# Recognition of an Amycolatopsis DUF2188 protein by an antibody Fv

The starting design was an antibody Fv that could not be placed with confidence anywhere on its target, a DUF2188 domain-containing protein from Amycolatopsis. All structures and binding outcomes described here were computed, not measured.

Target sequence: MAEGDVHTYYEDGLWKNRVEGGRRASNTSPRRVDAVLAGRQIARKRRVGHFVHTPEGEVETERDFRPRRTER

Starting Fv: VH: QVQLQESGPGLVKPSQTLSLSCTVSGGSISSIGYQWSWIRQYPGKGLEWIGYIDYRGRTNYNPSLKSRITISQHTSENQFSLKLNSVTVADTAVYYCARNPIISPSPFALGIWGQGTMVTVSS VL: QSVLTQPPSASGSPGQSVTISCTGTSSDFGDDDLVSWYQHHPGKAPKLIISEDSKRPSGVPDRFSGSKSGNTASLTVSGLQAEDEAEYYCSSYLDNGTTVFGGGTKLTVL

Here is the predicted structure of the unmutated complex.
């Protein structure tokens, strides 16, 4: 399976992180800031994109940790 | 509101290529975190997933059809397309395009569908 | 054959409850696979009624409920009404990145 991007999103009163293709949230937090930092760390380690969603579900910000094409 | 609409010929001859387009309105085909799928239903039978293309241009196809399928993204027209080669009567179906998120709000759940377009394969 | 097996038909009287099963093989379907359910009235597009095994999208009546145990997912329609007469499909996203549908269940309201 290709490496999936990491999403930080709001669901059921909690901020959650999930990798695309995963079935469960990797972690949760009541505070957006903490979930965003955790999600960023996961995406950095996996060298994938990190998307942060609004509480309404739309993507608000992106950080890209993917390898540059010359590093591939 | 995001809406999807299928278009293409309603009649295709056996051995030809079926070509369909799905036009996205009220949103963008490039929206991050979405997969855009084709699904069909042969008359009197169930739903069959054909394949998807996602926001990074990655594709995946139903293994039983994979050798005959090409799904493409046409960003400037806000469309995605299906080509199905070497059709037979068994490819007669209503064809739907649909969208699902990969993560939020409901992973892999096809929440938005087009109205469907009937394609008949006949001599 | 479909990876997901549903009974071809189900029936119930108005006000009753009906449960539709969706069973996969253990090699292709298990506890970690998310199940969605679709309602399909003839001549219309399918409508998502359950996602992630048991979540109802906004606008879906709470008389529709979903559950999953092992390799079997269930859709329960309580308080059955005439408009619930439709075809119902389960669906899942498999490990190989493909989507499968069950064969469908025609629900008849007697």
């Amino acid at each position: 399976m290709a490496e999936g991007d990491v999403h930080t999103y709001y669901e059921d009163g909690l901020w959650k992180n999930r990798v695309e293709g995963g079935r469960r949230a990797s972690n949760t937090s009541p505070r957006r800031v903490d979930a965003v930092l955790a999600g960023r760390q996961i995406a950095r380690k996996r060298r994938v994109g990190h998307f942060v969603h609004t509480p309404e579900g739309e993507v608000e910000t992106e950080r890209d940790f993917r390898p540059r094409r010359t590093e591939r | 509101q995001v809406q999807l609409q299928e278009s293409g010929p309603g009649l295709v001859k056996p051995s030809q290529t079926l070509s369909l387009s799905c036009t996205v309105s009220g949103g963008s085909i490039s929206s991050i975190g979405y997969q855009w799928s084709w699904i069909r239903q042969y008359p009197g039978k169930g739903l069959e997933w054909i394949g998807y293309i996602d926001y990074r241009g990655r594709t995946n196809y139903n293994p039983s059809l994979k050798s005959r399928i090409t799904i493409s993204q046409h960003t400037s027209e806000n469309q995605f397309s299906l080509k199905l080669n070497s059709v037979t009567v068994a490819d007669t179906a209503v064809y739907y395009c649909a969208r699902n998120p990969i993560i939020s709000p409901s992973p892999f759940a096809l929440g938005i569908w087009g109205q469907g377009t009937m394609v008949t394969v006949s001599s | 054959q479909s990876v997901l097996t549903q009974p071809p038909s189900a029936s119930g009287s108005p006000g009753q409850s009906v449960t539709i099963s969706c069973t996969g093989t253990s090699s292709d379907f298990g506890d970690d696979d998310l199940v969605s359910w679709y309602q399909h009235h003839p001549g219309k597009a399918p409508k998502l009624i359950i996602s992630e095994d048991s979540k109802r999208p906004s606008g879906v009546p709470d008389r529709f409920s979903g559950s999953k145990s092992g390799n079997t997912a269930s859709l329960t329609v309580s308080g059955l009404q005439a408009e619930d007469e439709a075809e119902y499909y389960c669906s899942s996203y498999l490990d190989n990145g493909t989507t499968v549908f069950g064969g469908g269940t025609k629900l008849t309201v007697l």

Binder residues carry the prefix H: (heavy chain) or L: (light chain), and target residues have no prefix. Numbering is sequential along each chain and follows no antibody scheme. Each design was made from, and compared with, the best one so far, called the incumbent.

## The heavy-chain loops and the target's strands

Design 1, H:p.Arg56Val/H:p.Ile103Lys, ranked worse than the starting Fv. It removed a positive charge from CDR-H2 and put one in place of a hydrophobic side chain in CDR-H3. Neither Fv had a reliable position on the target, so contacts could not explain the difference.

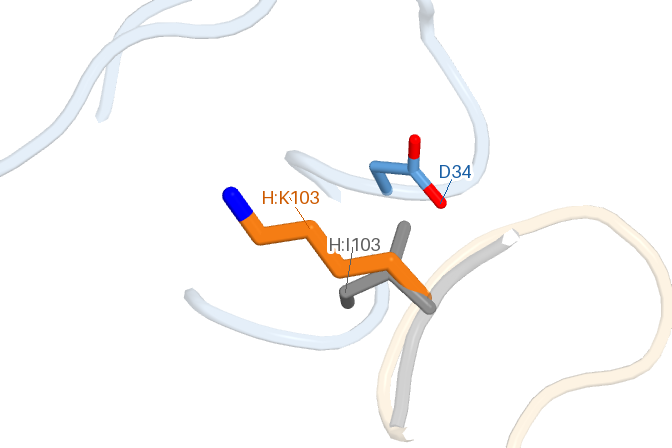
H:p.Ile103Lys and target Asp34, with the old binder laid onto the new pose; in the close-ups, old side chains are gray, new ones orange and target residues blue. Throughout, dashed lines are the polar contacts of just the one model drawn; only those that persist from model to model count as bonds in the text.

Design 2, H:p.Arg56Asp/H:p.Ile102Lys, came out behind in the prediction. This time the CDR-H2 charge was reversed and the neighboring isoleucine became lysine. The placement remained too uncertain to interpret, and the starting Fv stayed the incumbent.

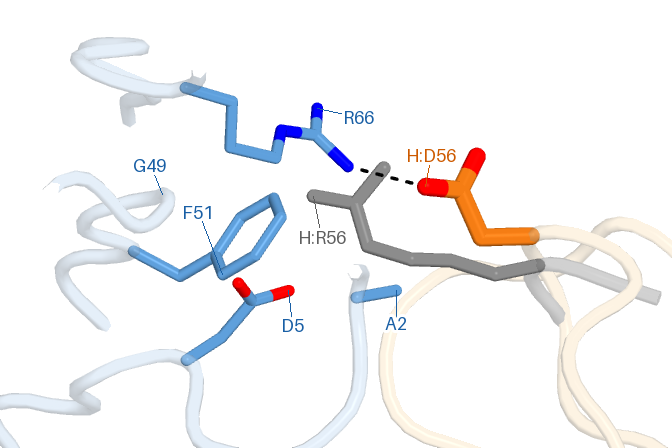
H:p.Arg56Asp with target Ala2, Asp5, Gly49, Phe51 and Arg66.

Design 3, H:p.Ile32Val/L:p.Asp95Arg, ranked better and became the incumbent. A definite interface could now be described. In CDR-H1, H:Val32 rested against Phe51 and Val59, a natural setting for a small hydrophobic side chain. In CDR-L3, however, L:Arg95 lay near Arg23, another positive charge. With no dependable earlier contacts for comparison, neither mutation could be given the credit.

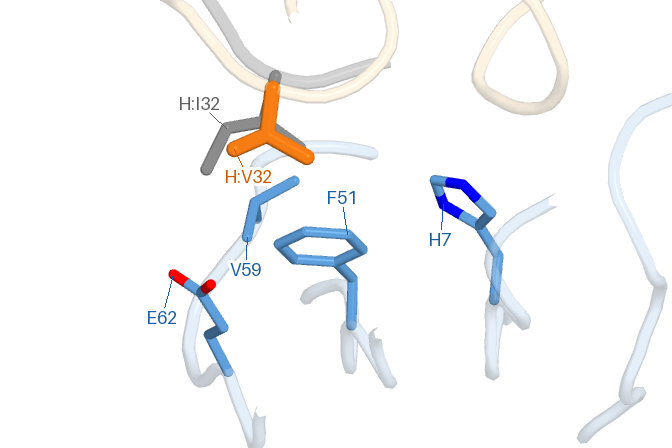
H:p.Ile32Val with target His7, Phe51, Val59 and Glu62.

Design 4 introduced H:p.Gln35Tyr/H:p.Ile102Val and came out ahead in the prediction, so both mutations were kept. H:Gln35 had made no lasting contact, whereas the longer tyrosine formed a hydrogen bond with Glu20. H:Val102 retained the isoleucine's packing against Glu20 and also met His7.

Elsewhere, H:Arg56 gained a salt bridge to Glu62, H:Phe108 and L:Tyr93 settled against Gly21, and H:Ile103 left Glu20. A phenolic hydroxyl is a good donor to a carboxylate, which made the tyrosine a plausible contributor, although it was not tested alone.

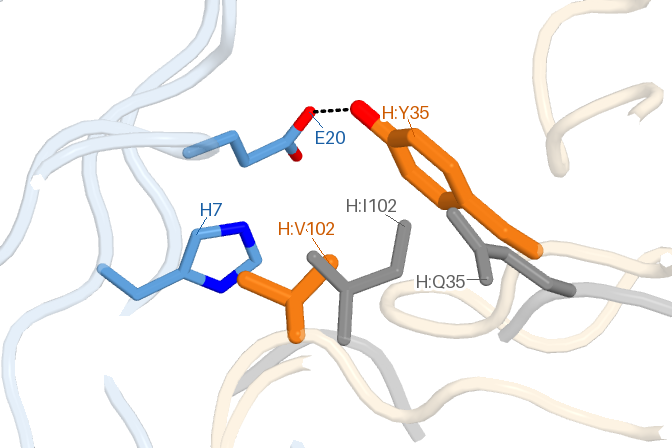
H:p.Gln35Tyr/H:p.Ile102Val with target His7 and Glu20.

In design 5, H:p.Ser104Lys/H:p.Gly111Asp was predicted to be helpful and was carried forward. Where H:Ser104 had lacked a stable partner, the lysine made hydrogen bonds to the backbone of Tyr10 and Pro55. Its long side chain and terminal ammonium group are well suited to reaching exposed carbonyls. Neither H:Gly111 nor H:Asp111 engaged the target consistently, but an indirect effect remained possible. L:Glu52 also acquired a salt bridge to Arg18.

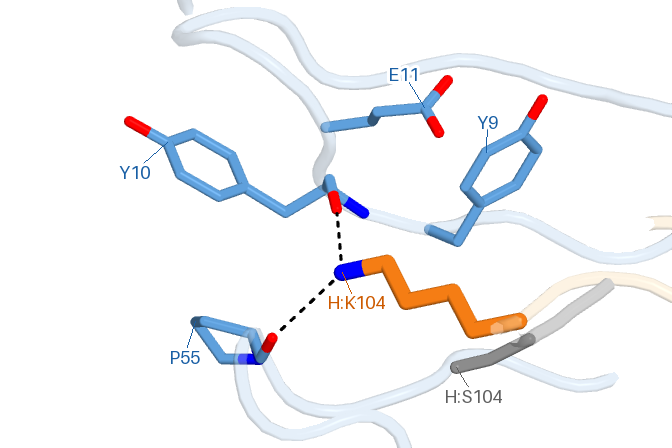
H:p.Ser104Lys with target Tyr9, Tyr10, Glu11 and Pro55.

## The target segment from Arg18 to Arg24

Design 6, H:p.Pro107Leu/L:p.Leu34Tyr, ranked worse than the incumbent and was dropped. H:Leu107 lay against Arg18, as the proline had. In CDR-L1, L:Leu34 had fitted along Gly22, Arg23 and Arg24, with a main-chain hydrogen bond to the backbone of Gly22, but the tyrosine only grazed Arg18 and Arg23. H:Val102 also lost His7 and Glu20, and the bridge from H:Arg56 to Glu62 disappeared. The bulkier ring may have kept the two backbones apart, though removing the proline could also have unsettled CDR-H3.

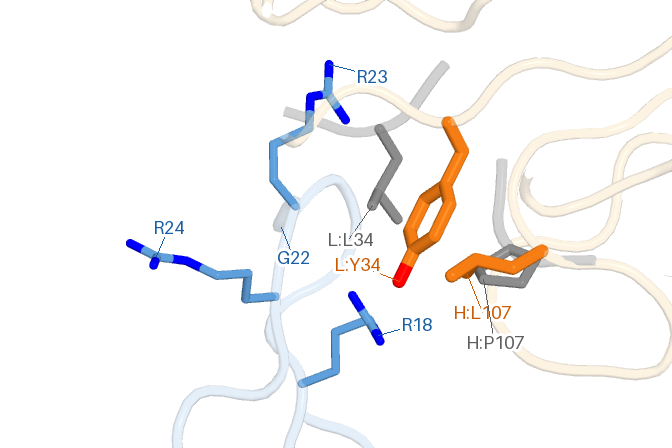
H:p.Pro107Leu/L:p.Leu34Tyr with target Arg18, Gly22, Arg23 and Arg24.

Design 7, H:p.Tyr35Phe/H:p.Tyr55Leu/L:p.Leu94Arg, came out far behind in the prediction. H:Phe35 still touched Glu20 but had no hydroxyl with which to bond to it. In CDR-H2, H:Tyr55 had hydrogen-bonded to Asp5, His7 and Glu20 while packing against Glu20 and Phe51, and leucine kept none of this. L:Arg94, like the leucine before it, merely brushed Arg23.

Fresh contacts with Arg18 and Arg23 appeared elsewhere, while H:Val102 lost His7 and H:Phe108 lost Glu20. The likeliest reason for the large setback was the removal of tyrosine hydrogen bonds around Glu20, although the share of each mutation was unknown.

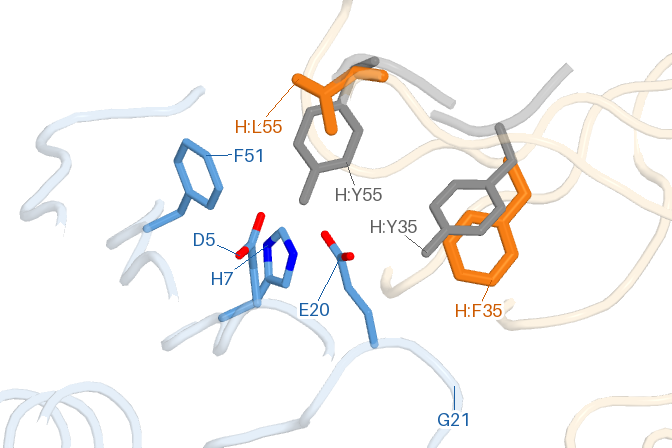
H:p.Tyr35Phe/H:p.Tyr55Leu with target Asp5, His7, Glu20, Gly21 and Phe51.

In design 8, H:p.Phe108Gly/L:p.Leu34Tyr was predicted to be harmful. The ring of H:Phe108 had covered Glu20, Gly21 and Gly22, and glycine gave up those contacts. L:Tyr34 packed against Arg23 and Arg24 this time but again lacked the backbone bond to Gly22, and H:Val102 slipped off His7. Either mutation could have loosened the fit around this glycine-rich loop, and neither was kept.

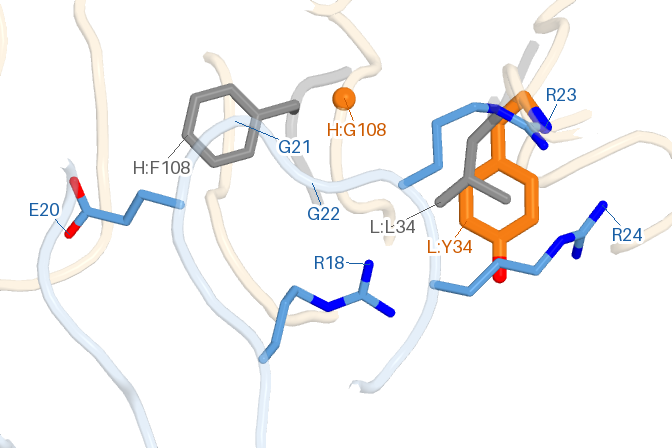
H:p.Phe108Gly/L:p.Leu34Tyr with target Arg18 and Glu20 through Arg24.

Design 9 carried H:p.Pro107Glu/L:p.Gly97Val and ranked worse, leaving design 5 as the incumbent. A glutamate beside Arg18 might have formed a salt bridge, yet it only skimmed the residue against which the proline had packed. L:Val97 lost the glycine's faint contact with Met1, and H:Phe108 parted from Glu20. Since leucine at the same CDR-H3 position had also appeared in a lower-ranked design, the proline may have helped to shape the loop, but neither replacement was made alone.

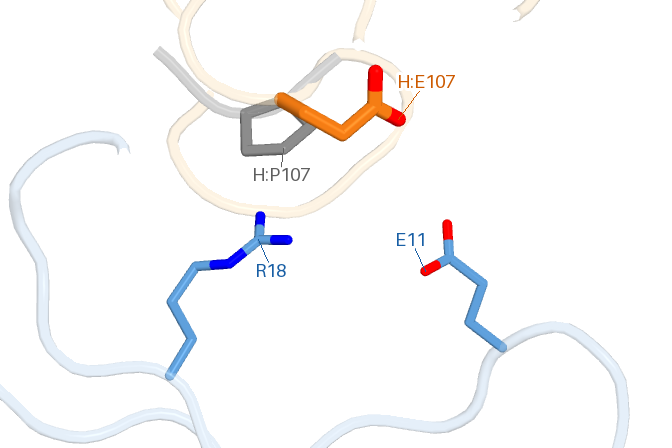
H:p.Pro107Glu with target Glu11 and Arg18.

## The heavy chain opposite Val59, Glu20 and Gly21

Design 10, the single mutation H:p.Gly33Leu, came out behind in the prediction. The CDR-H1 glycine had had no regular partner, and leucine reached Val59. However, H:Tyr55 lost its hydrogen bond to His7, H:Pro107 left Arg18, and L:Leu34 left Arg24. The added hydrophobic contact apparently did not repay the disturbance across the interface.

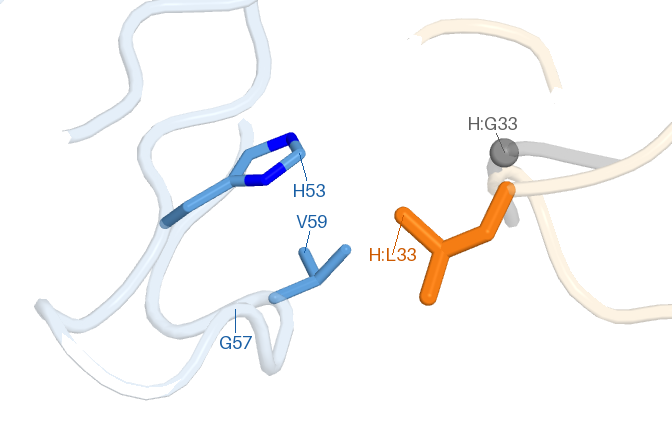
H:p.Gly33Leu with target His53, Gly57 and Val59.

Design 11, H:p.Gly33Leu/H:p.Asp54Ser/H:p.Ser106Gly, ranked better, and all three mutations entered the incumbent. H:Leu33 again met Val59. H:Asp54 had held a negative charge close to Glu20, whereas the neutral serine made no persistent contact. Neither H:Ser106 nor H:Gly106 had a steady partner. H:Arg58 gained a salt bridge to Glu3, while the links from H:Tyr55 to His7, H:Arg56 to Glu62 and H:Phe108 to Glu20 were lost.

Because the leucine alone had ranked worse, the gain depended on one or both of its companions. Relief of the repulsion near Glu20 was the simplest inference, though added flexibility in CDR-H3 could have contributed.

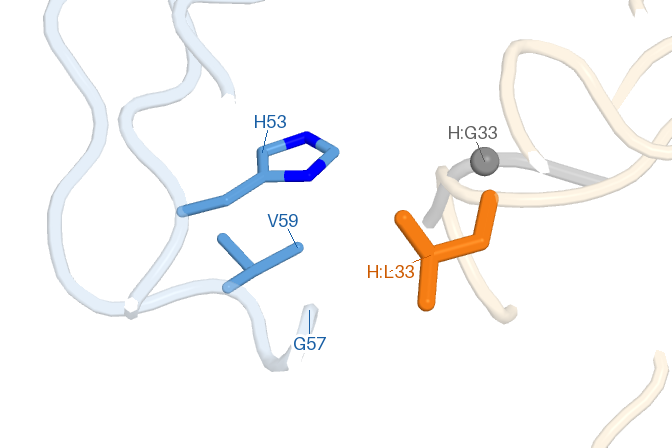
H:p.Gly33Leu in design 11, with target His53, Gly57 and Val59.

In design 12, H:p.Tyr35Ser/H:p.Tyr55Trp/H:p.Phe108Leu was predicted to be harmful and was set aside. H:Ser35 scarcely reached Glu20, which the tyrosine had both bonded to and packed against. H:Trp55 kept Phe51 but lost Asp5 and Glu20, while H:Leu108 retained Gly21 and added Arg23. New hydrogen bonds ran from H:Tyr52 to the backbone of Met1 and Ala2 and from H:Ser54 to Glu3, although H:Arg58 lost its bridge. As in design 7, the result suggested that contacts gained elsewhere could not replace the tyrosines at Glu20.

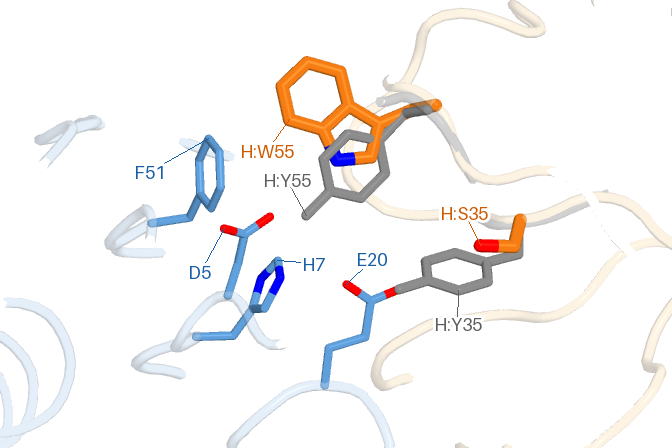
H:p.Tyr35Ser/H:p.Tyr55Trp with target Asp5, His7, Glu20 and Phe51.

Design 13, H:p.Phe108Trp, came out ahead in the prediction and took over as incumbent. The tryptophan kept the phenylalanine's contact with Gly21 and extended to Ala2. H:Tyr35 now also packed against Ala2 and bonded to the backbone of Glu3, and H:Tyr52 bonded to the backbone of Ala2. Packing of H:Val32 on Val59 and of H:Tyr55 on Phe51 was lost. Here the gain belonged to a single mutation, probably because the larger ring helped to seat the target's N-terminus against the heavy chain.

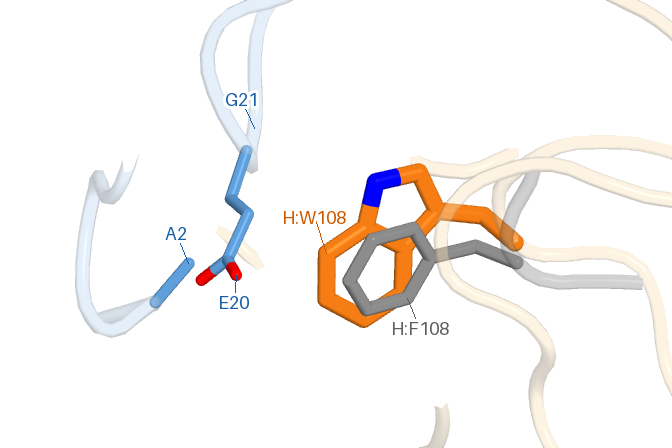
H:p.Phe108Trp with target Ala2, Glu20 and Gly21.

## CDR-H3 and the light-chain loops

In design 14, H:p.Ile103Val/L:p.Asp31Ile was predicted to be harmless but brought no clear gain, so the incumbent stood. H:Val103 touched His7, Tyr9 and Arg18 just as isoleucine had, suggesting that the smaller branched side chain sufficed. L:Ile31 gave up the aspartate's backbone hydrogen bond with Arg24, and L:Tyr93 lost a similar bond with Arg23, without evident net cost.

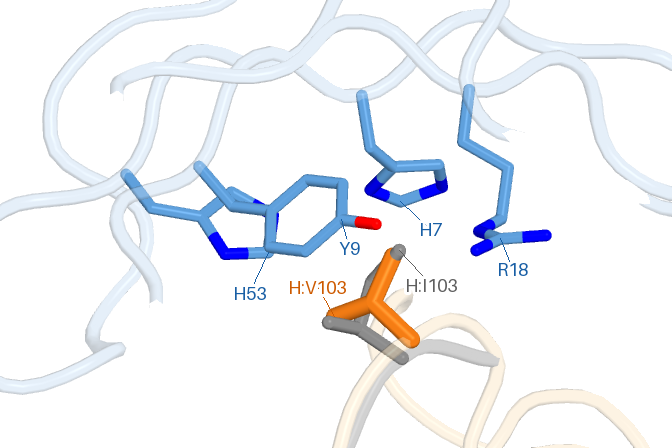
H:p.Ile103Val with target His7, Tyr9, Arg18 and His53.

Design 15, L:p.Gly97Thr, ranked about level with the incumbent and was not adopted. Threonine lightly touched Met1, where the glycine now had no stable contact. Its neighbor L:Asn96 picked up Met1, Gly21 and the backbone of Ala2, while L:Tyr93 lost Gly21 and L:Lys55 moved away from the like charge of Lys16. These exchanges appeared to balance out.

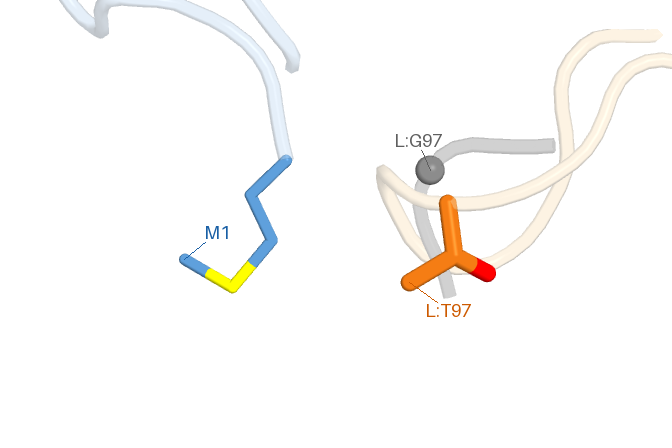
L:p.Gly97Thr with target Met1.

Design 16, L:p.Asp31Ser, came out roughly even in the prediction and left the incumbent in place. The backbone hydrogen bond with Arg24 again disappeared, while L:Leu94 gained one with Arg23. Together with design 14, this suggested that the CDR-L1 aspartate was dispensable.

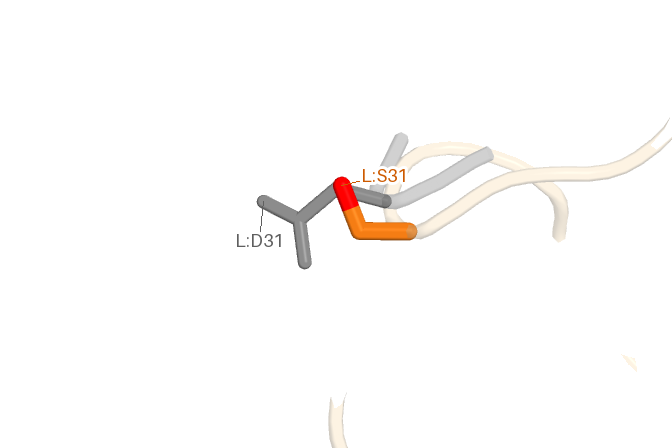
L:p.Asp31Ser, with no target residue near enough to be drawn.

Design 17, L:p.Asp53Glu/L:p.Gly97Lys, ranked far worse. The local contacts did not explain this: L:Glu53 preserved the CDR-L2 salt bridge to Arg24, and L:Lys97 formed a new one to Glu3. H:Tyr55 and L:Leu34 also regained packing against Phe51 and Arg23, respectively. However, H:Tyr35 and H:Tyr52 lost the contacts with Ala2 and Glu3 that had arrived in design 13. The lysine may have drawn the N-terminus out of position, although an effect of the longer acidic side chain could not be excluded.

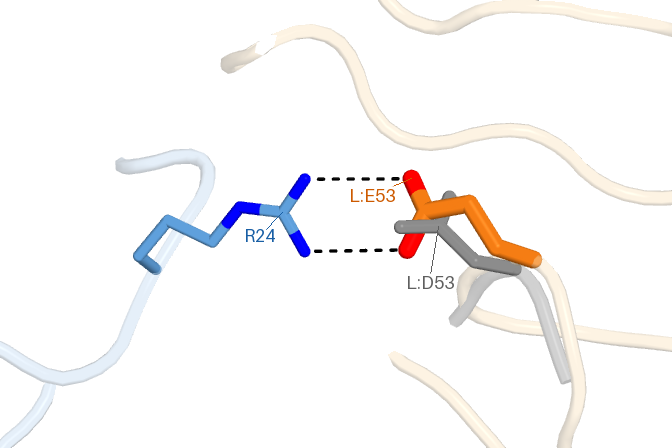
L:p.Asp53Glu with target Arg24.

## The interface as a whole

Design 13 was the best overall. It ranked far better than the starting Fv and had a confidently predicted interface. It combined the mutations of designs 3, 4, 5, 11 and 13, all in the heavy chain except L:p.Asp95Arg.

Final Fv: VH: QVQLQESGPGLVKPSQTLSLSCTVSGGSISSVLYYWSWIRQYPGKGLEWIGYISYRGRTNYNPSLKSRITISQHTSENQFSLKLNSVTVADTAVYYCARNPVIKPGPWALDIWGQGTMVTVSS VL: QSVLTQPPSASGSPGQSVTISCTGTSSDFGDDDLVSWYQHHPGKAPKLIISEDSKRPSGVPDRFSGSKSGNTASLTVSGLQAEDEAEYYCSSYLRNGTTVFGGGTKLTVL

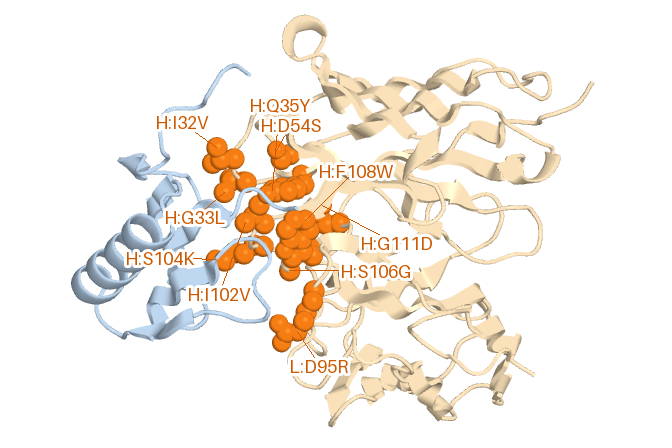
The final complex, with the target in pale blue, the binder in pale orange and side chains that differ from the start as orange spheres.

The predictions favored hydrogen-bonding aromatic side chains around Glu20, supplied by H:Tyr35 and H:Tyr55, with neutral H:Ser54 nearby in place of an acid. They also favored the broad ring of H:Trp108 across Ala2 and Gly21, the only gain traced to one mutation. At the target's N-terminus, H:Tyr35 and H:Tyr52 bonded to the backbone, H:Arg56 paired with Glu3 and Asp5, and H:Arg58 with Glu3.

Along the strands, the favored model placed branched hydrophobic residues, H:Val32 on Phe51 and H:Val102 and H:Ile103 around His7, with H:Pro107 against Arg18 and the long donor H:Lys104 reaching the backbone of Tyr10. The light chain met the target's arginines with acids: L:Asp33 at Arg23, L:Glu52 at Arg18 and L:Asp53 at Arg24. L:Asp31 tolerated replacement, and L:Gly97 accepted threonine.

The changes to avoid, mostly inferred from combined mutations, were removing the tyrosines at Glu20, putting a small or aliphatic residue in place of the aromatic now at H:Trp108, replacing H:Pro107, and introducing L:Tyr34 or the pair L:Glu53 and L:Lys97. A new salt bridge or hydrophobic contact did not by itself ensure a better ranking, and the predictions favored designs that preserved the network around Glu20 and the target's N-terminus.